A minibinder for the ribosomal processing protease Prp

The target is the cysteine protease Prp of Urinicoccus massiliensis: MIQIDVYDVEGILTGFKAKGHAGNNQGEYDLVCAAVSILTQTCVESLHQVAGLAEKDIPYQMEDGFLSVKIDPATAEDKTIQIIFQTMVCGLEMIEKTARPYLKITGGKKC

The starting design is a minibinder of 67 residues: MFDFLFSVSPELAKKFKKLEKKVKKKLKKLAKKASDADDDDEIHDLVFDFFKEVIKLVRELLEENAS

Here is the predicted structure of the unmutated complex.
Amino acid sequence: MIQIDVYDVEGILTGFKAKGHAGNNQGEYDLVCAAVSILTQTCVESLHQVAGLAEKDIPYQMEDGFLSVKIDPATAEDKTIQIIFQTMVCGLEMIEKTARPYLKITGGKKC
Amino acid sequence: MFDFLFSVSPELAKKFKKLEKKVKKKLKKLAKKASDADDDDEIHDLVFDFFKEVIKLVRELLEENAS
């Protein structure tokens, strides 16, 4: 199961943690892993390329089966950054509805 | 910076790499349009539309590979 924790400070989305077991490379779980990878990493790239954050302002950790991003709340108040996070969460929630029990999302605002 | 967050089968990885290339192209175009935009509401619409398209592409790939 992939677990995604969405971080917020008083309703301002500040980041997320995506963690899963190293895949068994089978069936629907493998598909869900790939979909989550695209959505979460597209979010991180958008913070840099669209919202204009320097890499030093996007502190993230990425390993096999783990991605964590946490943006300073004052920086995250930027409306473009909020839209980036919100749309990623909406995409992940869509996957969660169709991919139970492979994906669980906690925190953040439901789409 | 796109790497697979989780290990996936080689066949699926190849298909998602093609999707990754499409996403990177669209993101580059989005970044240029956002930098040229005069209105913050335009930027937000562009970002929203971009992610809707990415989600659509992911859904299509998932449906294509469902048996």

The site is largely helical. The binder's first helix lies along the target's Leu31, Ala34, Ile38, Thr42 and Gln49, and its second covers part of that surface and the stretch from Lys79 to Met94. The binder's N-terminal loop reaches a neighboring patch, where its Phe6 meets the target's Gly20 and Cys33 and its Leu5 forms a backbone hydrogen bond with the target's Gly65.

All structures and binding outcomes here are computed, and none is measured. Each variant carries one or more swaps in the binder and is compared with the template, the best design up to that point.

Phe2→Tyr/Asn65→Ala, compared with the starting design, is predicted to reduce affinity for the target. Phe2 rests against the target's Gln41, Thr42 and Glu45, whereas tyrosine loses Thr42. At the binder's other end, alanine only grazes the target's Leu31, which Asn65 covered. The added hydroxyl may fit poorly, but the cost cannot be assigned to either swap, and neither is kept.

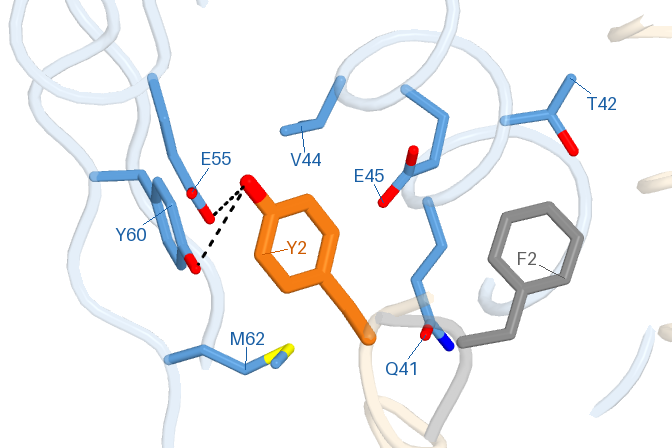
Phe2→Tyr near the target's Gln41, Thr42 and Glu45, with the old side chain in gray, the new in orange and target residues in blue. Dashes in these pictures mark polar contacts in a single prediction; the description keeps to bonds found in a majority of the models.

Applied to this binder, Asp41→Glu is predicted to be neutral for binding. Neither acid makes a lasting contact with the target, so the swap merely lengthens a side chain outside the interface while conserving its charge. Some packing shifts elsewhere, and the template keeps Asp41.

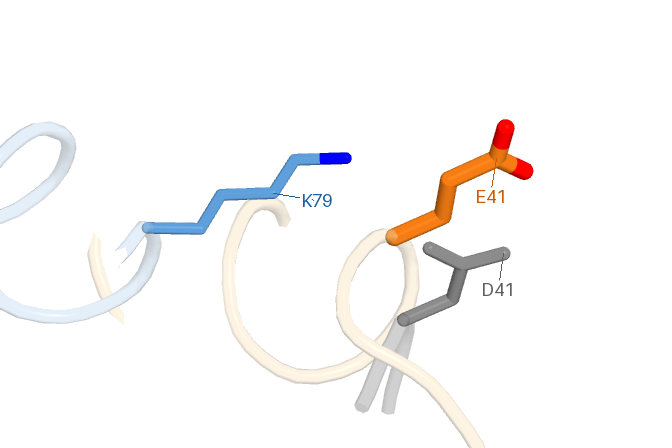
Asp41→Glu, shown with the target's Lys79.

The Phe2→Gln/Phe6→Ile variant's engagement with the target likely fades. Phe6 has an extensive seat among the target's Ile2, Lys19, Gly20, Cys33, Val36 and Gly65, but isoleucine only brushes Asp64. Glutamine leaves the Phe2 site for the target's Met62. Removing both flat, nonpolar rings plausibly unmoors the loop, although their separate contributions are unknown. Both phenylalanines stay.

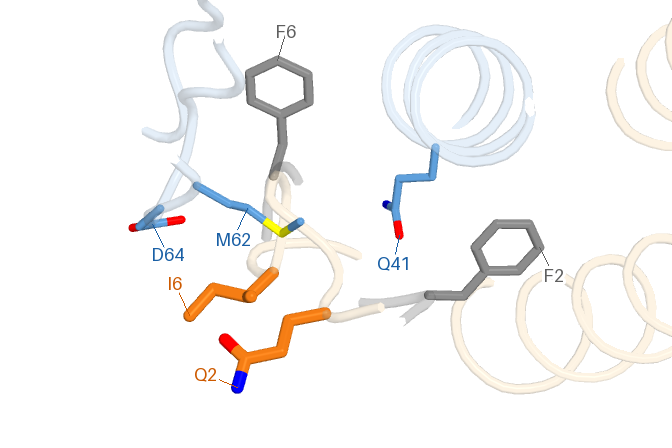
Phe2→Gln/Phe6→Ile, with the old binder laid onto the new pose, beside the target's Gln41, Met62 and Asp64.

Lys28→Ala/Arg59→Lys is predicted to preserve the template's affinity. Binder position 28 hardly reaches the target's Gln49 with either side chain. Lys59 settles against the target's Met94, which arginine only skimmed, but this closer approach by another charged residue comes with no clear gain. The template is unchanged.

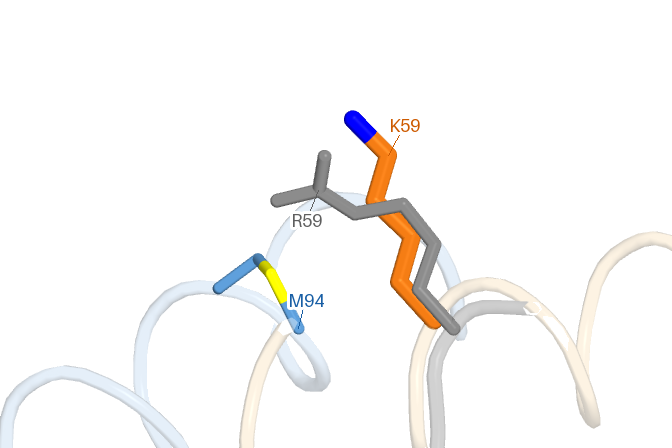
Arg59→Lys beside the target's Met94.

In this binder, Asp3→Glu/Val47→Ala is predicted to be detrimental to binding. The variant cannot be placed on the target with confidence, so its contacts cannot be read. In the template, Val47 lies against the target's Ile83 and Ile84, and Asp3 lightly meets Gln41 and Met62. Alanine could leave a gap beside the isoleucines, but the longer acid may equally be responsible. Both swaps are dropped.

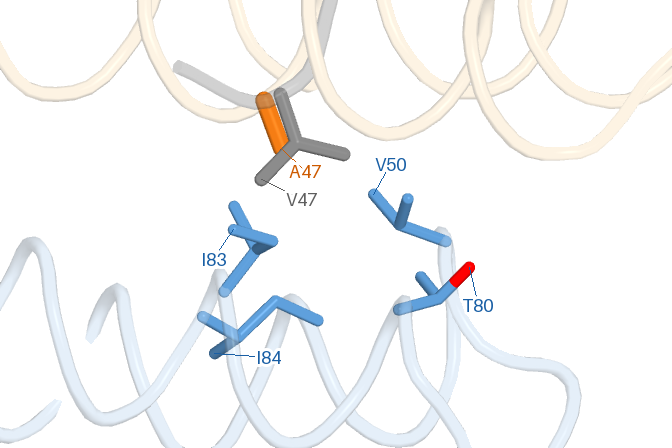
Val47→Ala near the target's Val50, Thr80, Ile83 and Ile84.

With Asp3→Tyr/Phe4→Asn, engagement with the target likely weakens. Again no reliable pose emerges. The original residues make only glancing contacts, Phe4 with the target's Ser37 and Gln41, so lost packing explains little. Both variants that replace Asp3 lose a dependable pose, which suggests a role in shaping the loop, though neither changes it alone. The template stands.

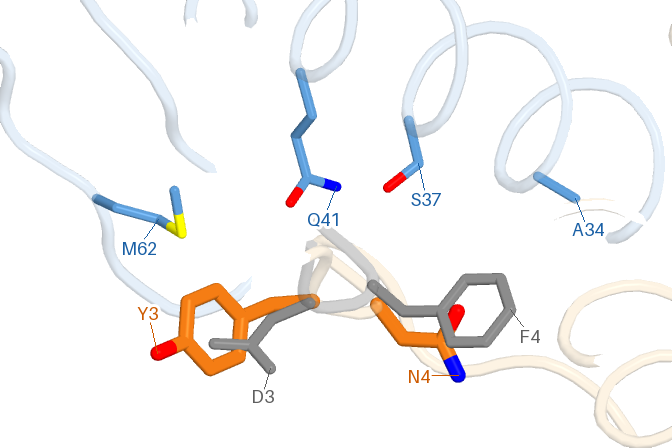
Asp3→Tyr/Phe4→Asn near the target's Ala34, Ser37, Gln41 and Met62.

Phe51→Met is expected to leave affinity about where it is. The ring spans the target's Thr42, Ser46, Ile84, Thr87 and Met88, while methionine retains only Thr87 and Met88. A flexible nonpolar chain apparently serves about as well despite its smaller footprint. With no advantage to the swap, Phe51 remains.

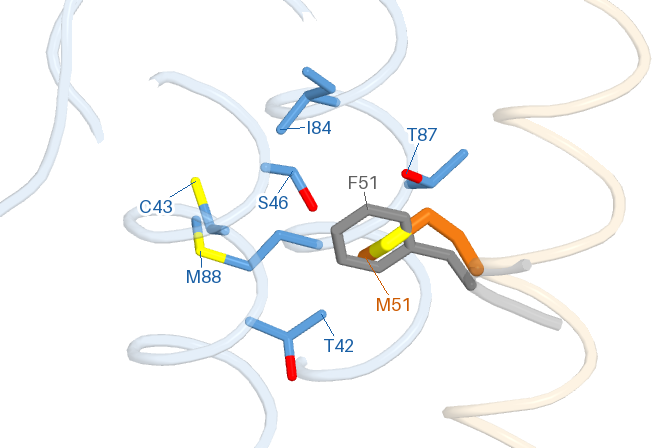
Phe51→Met among the target's Thr42, Cys43, Ser46, Ile84, Thr87 and Met88.

Applied to the template, Ile43→Lys/Arg59→Met is predicted to be beneficial for binding. Lysine lies against the target's Thr80, as isoleucine did. Methionine extends the faint contact of Arg59 into packing across the target's Met94, Ile95 and Thr98. The binder's His44 also gains a hydrogen bond to the target's Thr80, and its Leu62 reaches Ile95. An uncharged chain on this largely nonpolar patch is an attractive explanation, especially as lysine at 59 came with no gain, but the swaps are not separated. Both enter the template.

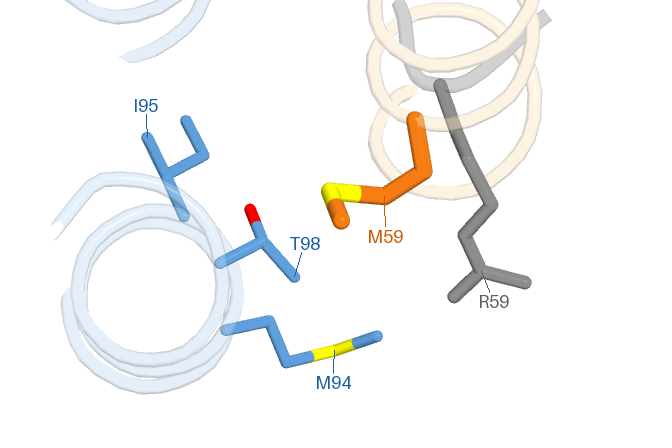
Arg59→Met beside the target's Met94, Ile95 and Thr98.

The Val8→Ile variant's engagement with the target likely remains steady. Both branched side chains rest on the target's Asp30, and the extra carbon finds no new partner. Val8 is retained.

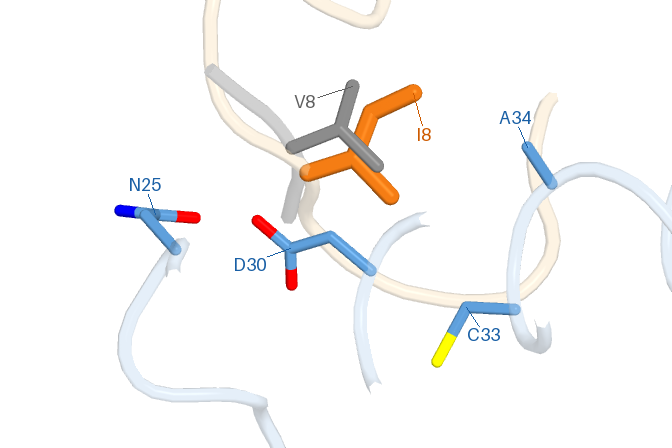
Val8→Ile near the target's Asn25, Asp30, Cys33 and Ala34.

Lys28→Arg, compared with the template, is predicted to preserve affinity. Arginine, like lysine and alanine before it, makes only marginal contact with the target's Gln49. The position seems too peripheral for length or charge to matter much, and it stays lysine.

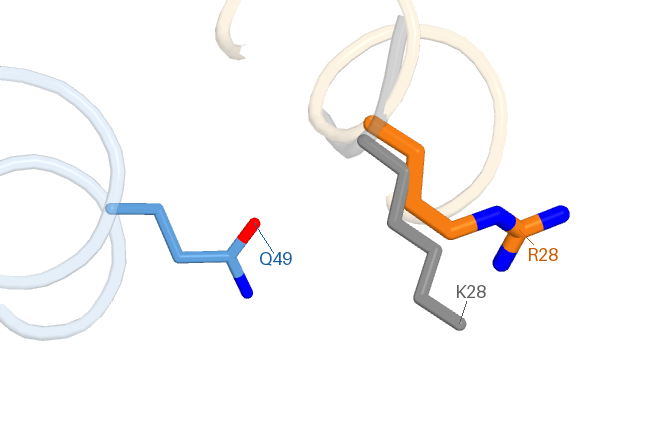
Lys28→Arg beside the target's Gln49.

For binding, Phe48→Met/Asn65→Gly is predicted to be neutral. Methionine only grazes the target's Ile83 and Thr87, where the ring sat firmly on Thr87, and glycine largely lets go of the target's Leu31. Meanwhile the binder's Val58, Leu61 and Leu62 pick up the target's Ile95, Leu31 and Val32, respectively, perhaps in compensation. Tolerance of glycine at 65 hints that tyrosine at 2 was the costlier half of the earlier pair, though the templates differ. Neither swap is adopted.

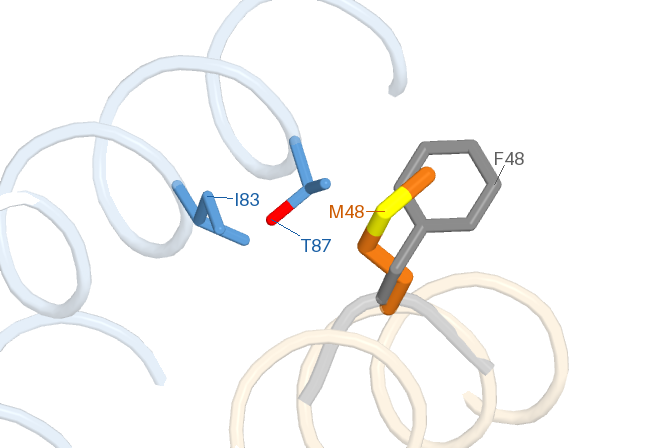
Phe48→Met beside the target's Ile83 and Thr87.

The Ile55→Leu variant's hold on the target likely loosens. Both isomers lie against the target's Gly91 and Met94, but contacts around them change. The binder's Met59 loses the target's Met94, its Leu62 loses Ile95, and its Phe51 trades Cys43 for Met88. Moving the branch point by one carbon may disturb how the second helix sits, even though size and hydrophobicity are conserved. Ile55 stays.

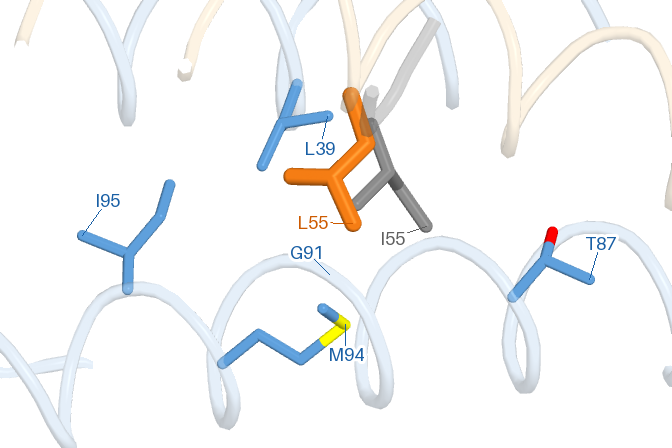
Ile55→Leu among the target's Leu39, Thr87, Gly91, Met94 and Ile95.

Leu12→Val/Ala66→Met is predicted to enhance affinity relative to the template. Valine keeps leucine's contacts with the target's Asp30 and Leu31. Ala66 scarcely reaches the target's Leu31, whereas methionine extends to Glu28 and Ala99. The binder's Ser67 also gains a backbone hydrogen bond to the target's Glu28, and its Leu62 adds Val32. The long side chain may secure the C-terminal tail, although a contribution from valine cannot be excluded. Both swaps are carried forward.

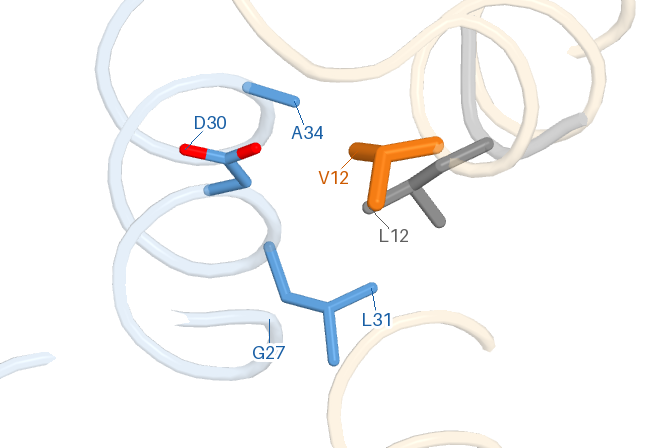
Leu12→Val near the target's Gly27, Asp30, Leu31 and Ala34.

Applied to this template, Ser7→Tyr/Val58→Phe is predicted to be strongly detrimental to binding. Tyrosine gives up the hydrogen bond between Ser7 and the target's Asp64 and lies against the target's Gly23 instead. Phenylalanine shifts from valine's partners, the target's Ala35 and Ile38, to Ile38 and Leu39, and the binder's Leu19 loses Ile38. A ring may crowd a space suited to valine, and the lost polar bond may add to the cost. The swaps are not tested apart, and both are discarded.

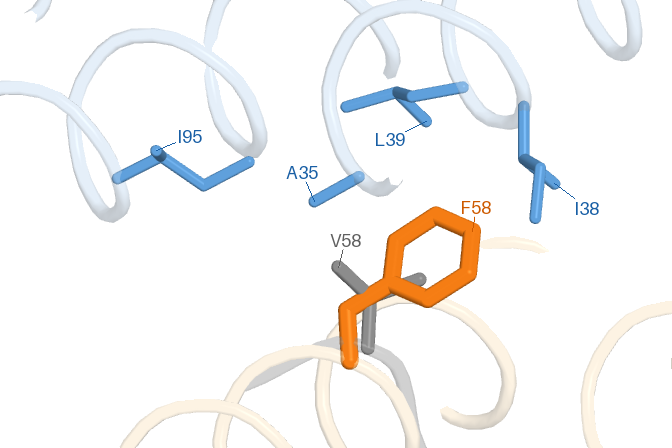
Val58→Phe among the target's Ala35, Ile38, Leu39 and Ile95.

When Phe51→Met is made in the present template, engagement with the target likely holds steady. Methionine again settles on the target's Thr87 and Met88, giving up Thr42, Cys43, Ser46 and Ile84. The binder's Val47 and Val54 take up the target's Ile84 and Thr42, so neighbors may cover for the missing ring. Phe51 is kept.

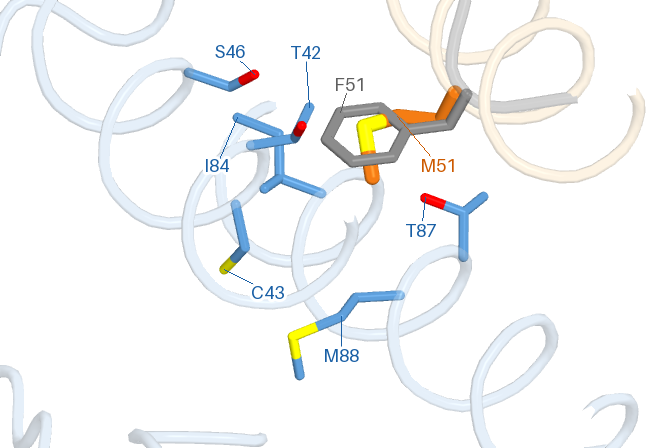
Phe51→Met with the target's Thr42, Cys43, Ser46, Ile84, Thr87 and Met88.

Ser67→His is predicted to leave the template's affinity essentially unchanged. Serine hydrogen bonds to the target's Glu28 through both backbone and side chain, while histidine makes no persistent contact. Such bonds at an exposed chain end probably contribute little, since water competes for them. Ser67 remains.

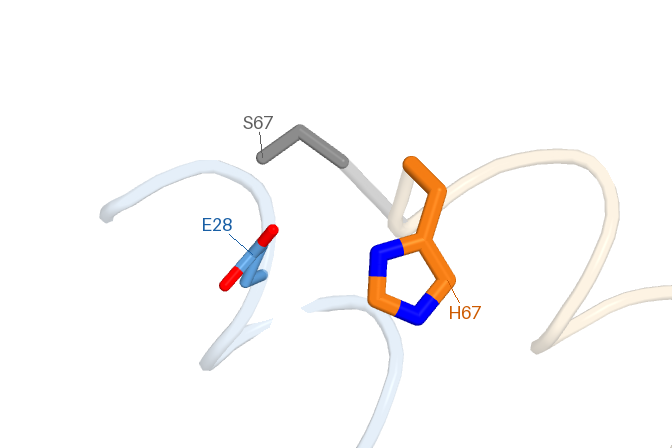
Ser67→His beside the target's Glu28.

In this binder, Phe4→Pro is predicted to be beneficial for binding. Phenylalanine skims the target's Ser37 and Gln41, and proline is just as lightly engaged with Cys33, Ser37 and Met62. The larger changes are next door: the binder's Leu5 gains packing against the target's Ala18 and Gly65 while losing it at Ser37, and its Phe6 exchanges Lys19 for His21. The binder's Met1 releases the target's Glu45. Proline restricts the backbone and may favor a loop shape that seats its neighbors better. The swap joins the template.

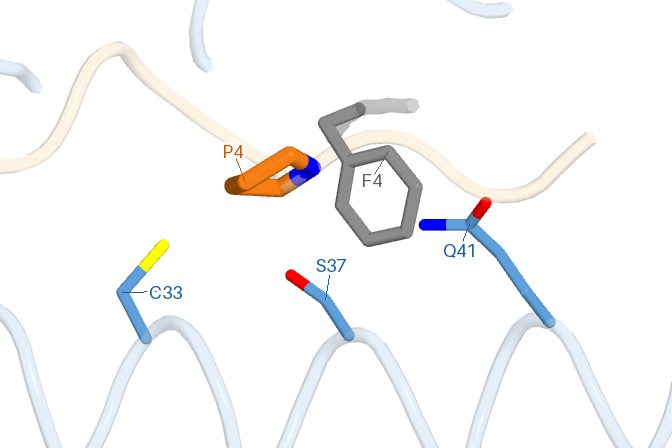
Phe4→Pro near the target's Cys33, Ser37 and Gln41.

The best design carries Phe4→Pro/Leu12→Val/Ile43→Lys/Arg59→Met/Ala66→Met. It has a confidently modelled interface and is predicted to bind far better than the starting design.

Its sequence is: MFDPLFSVSPEVAKKFKKLEKKVKKKLKKLAKKASDADDDDEKHDLVFDFFKEVIKLVMELLEENMS

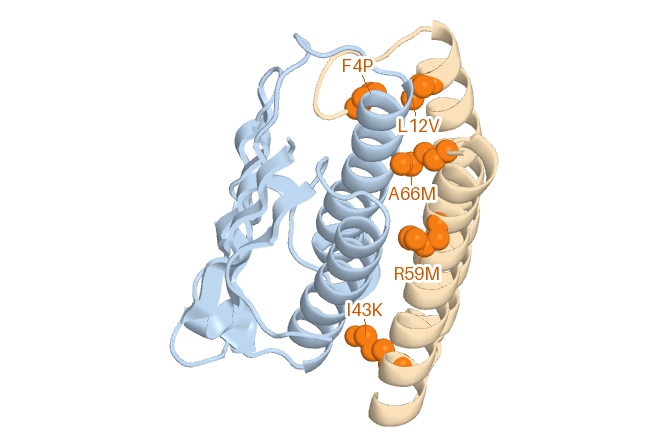
The whole final complex, with the target in pale blue, the binder in pale orange and the side chains that differ from the start as orange spheres.

The predictions favor a binder that covers Prp's helical face with closely fitted nonpolar side chains and anchors a loop beside it. In that loop, they favor Phe2 against the target's Gln41, Thr42 and Glu45, Phe6 near its Gly20, His21 and Cys33, and Leu5 bonded through the backbone to its Gly65. Asp3 is best retained, and proline at binder position 4 is the one gain traced to a single swap.

Along the second helix, the predictions favor the binder's Val47 at the target's Ile83, Ile55 over Gly91 and Met94, and a compact Val58 among Ala35, Ile38 and Leu39. Binder position 51 accepts phenylalanine or methionine. Methionine is favored at 59, facing the target's Met94, Ile95 and Thr98, and at 66, finally facing its Glu28 and Tyr102, though these arrive together with Lys43 and Val12, respectively. The swaps tried at binder positions 8, 28, 41 and 67 make little predicted difference.

The predictions argue against leucine at binder position 55 and, with less certainty because the swaps come in pairs, against replacing the loop's Phe2, Asp3 or Phe6, shrinking Val47, or placing large rings at 7 and 58.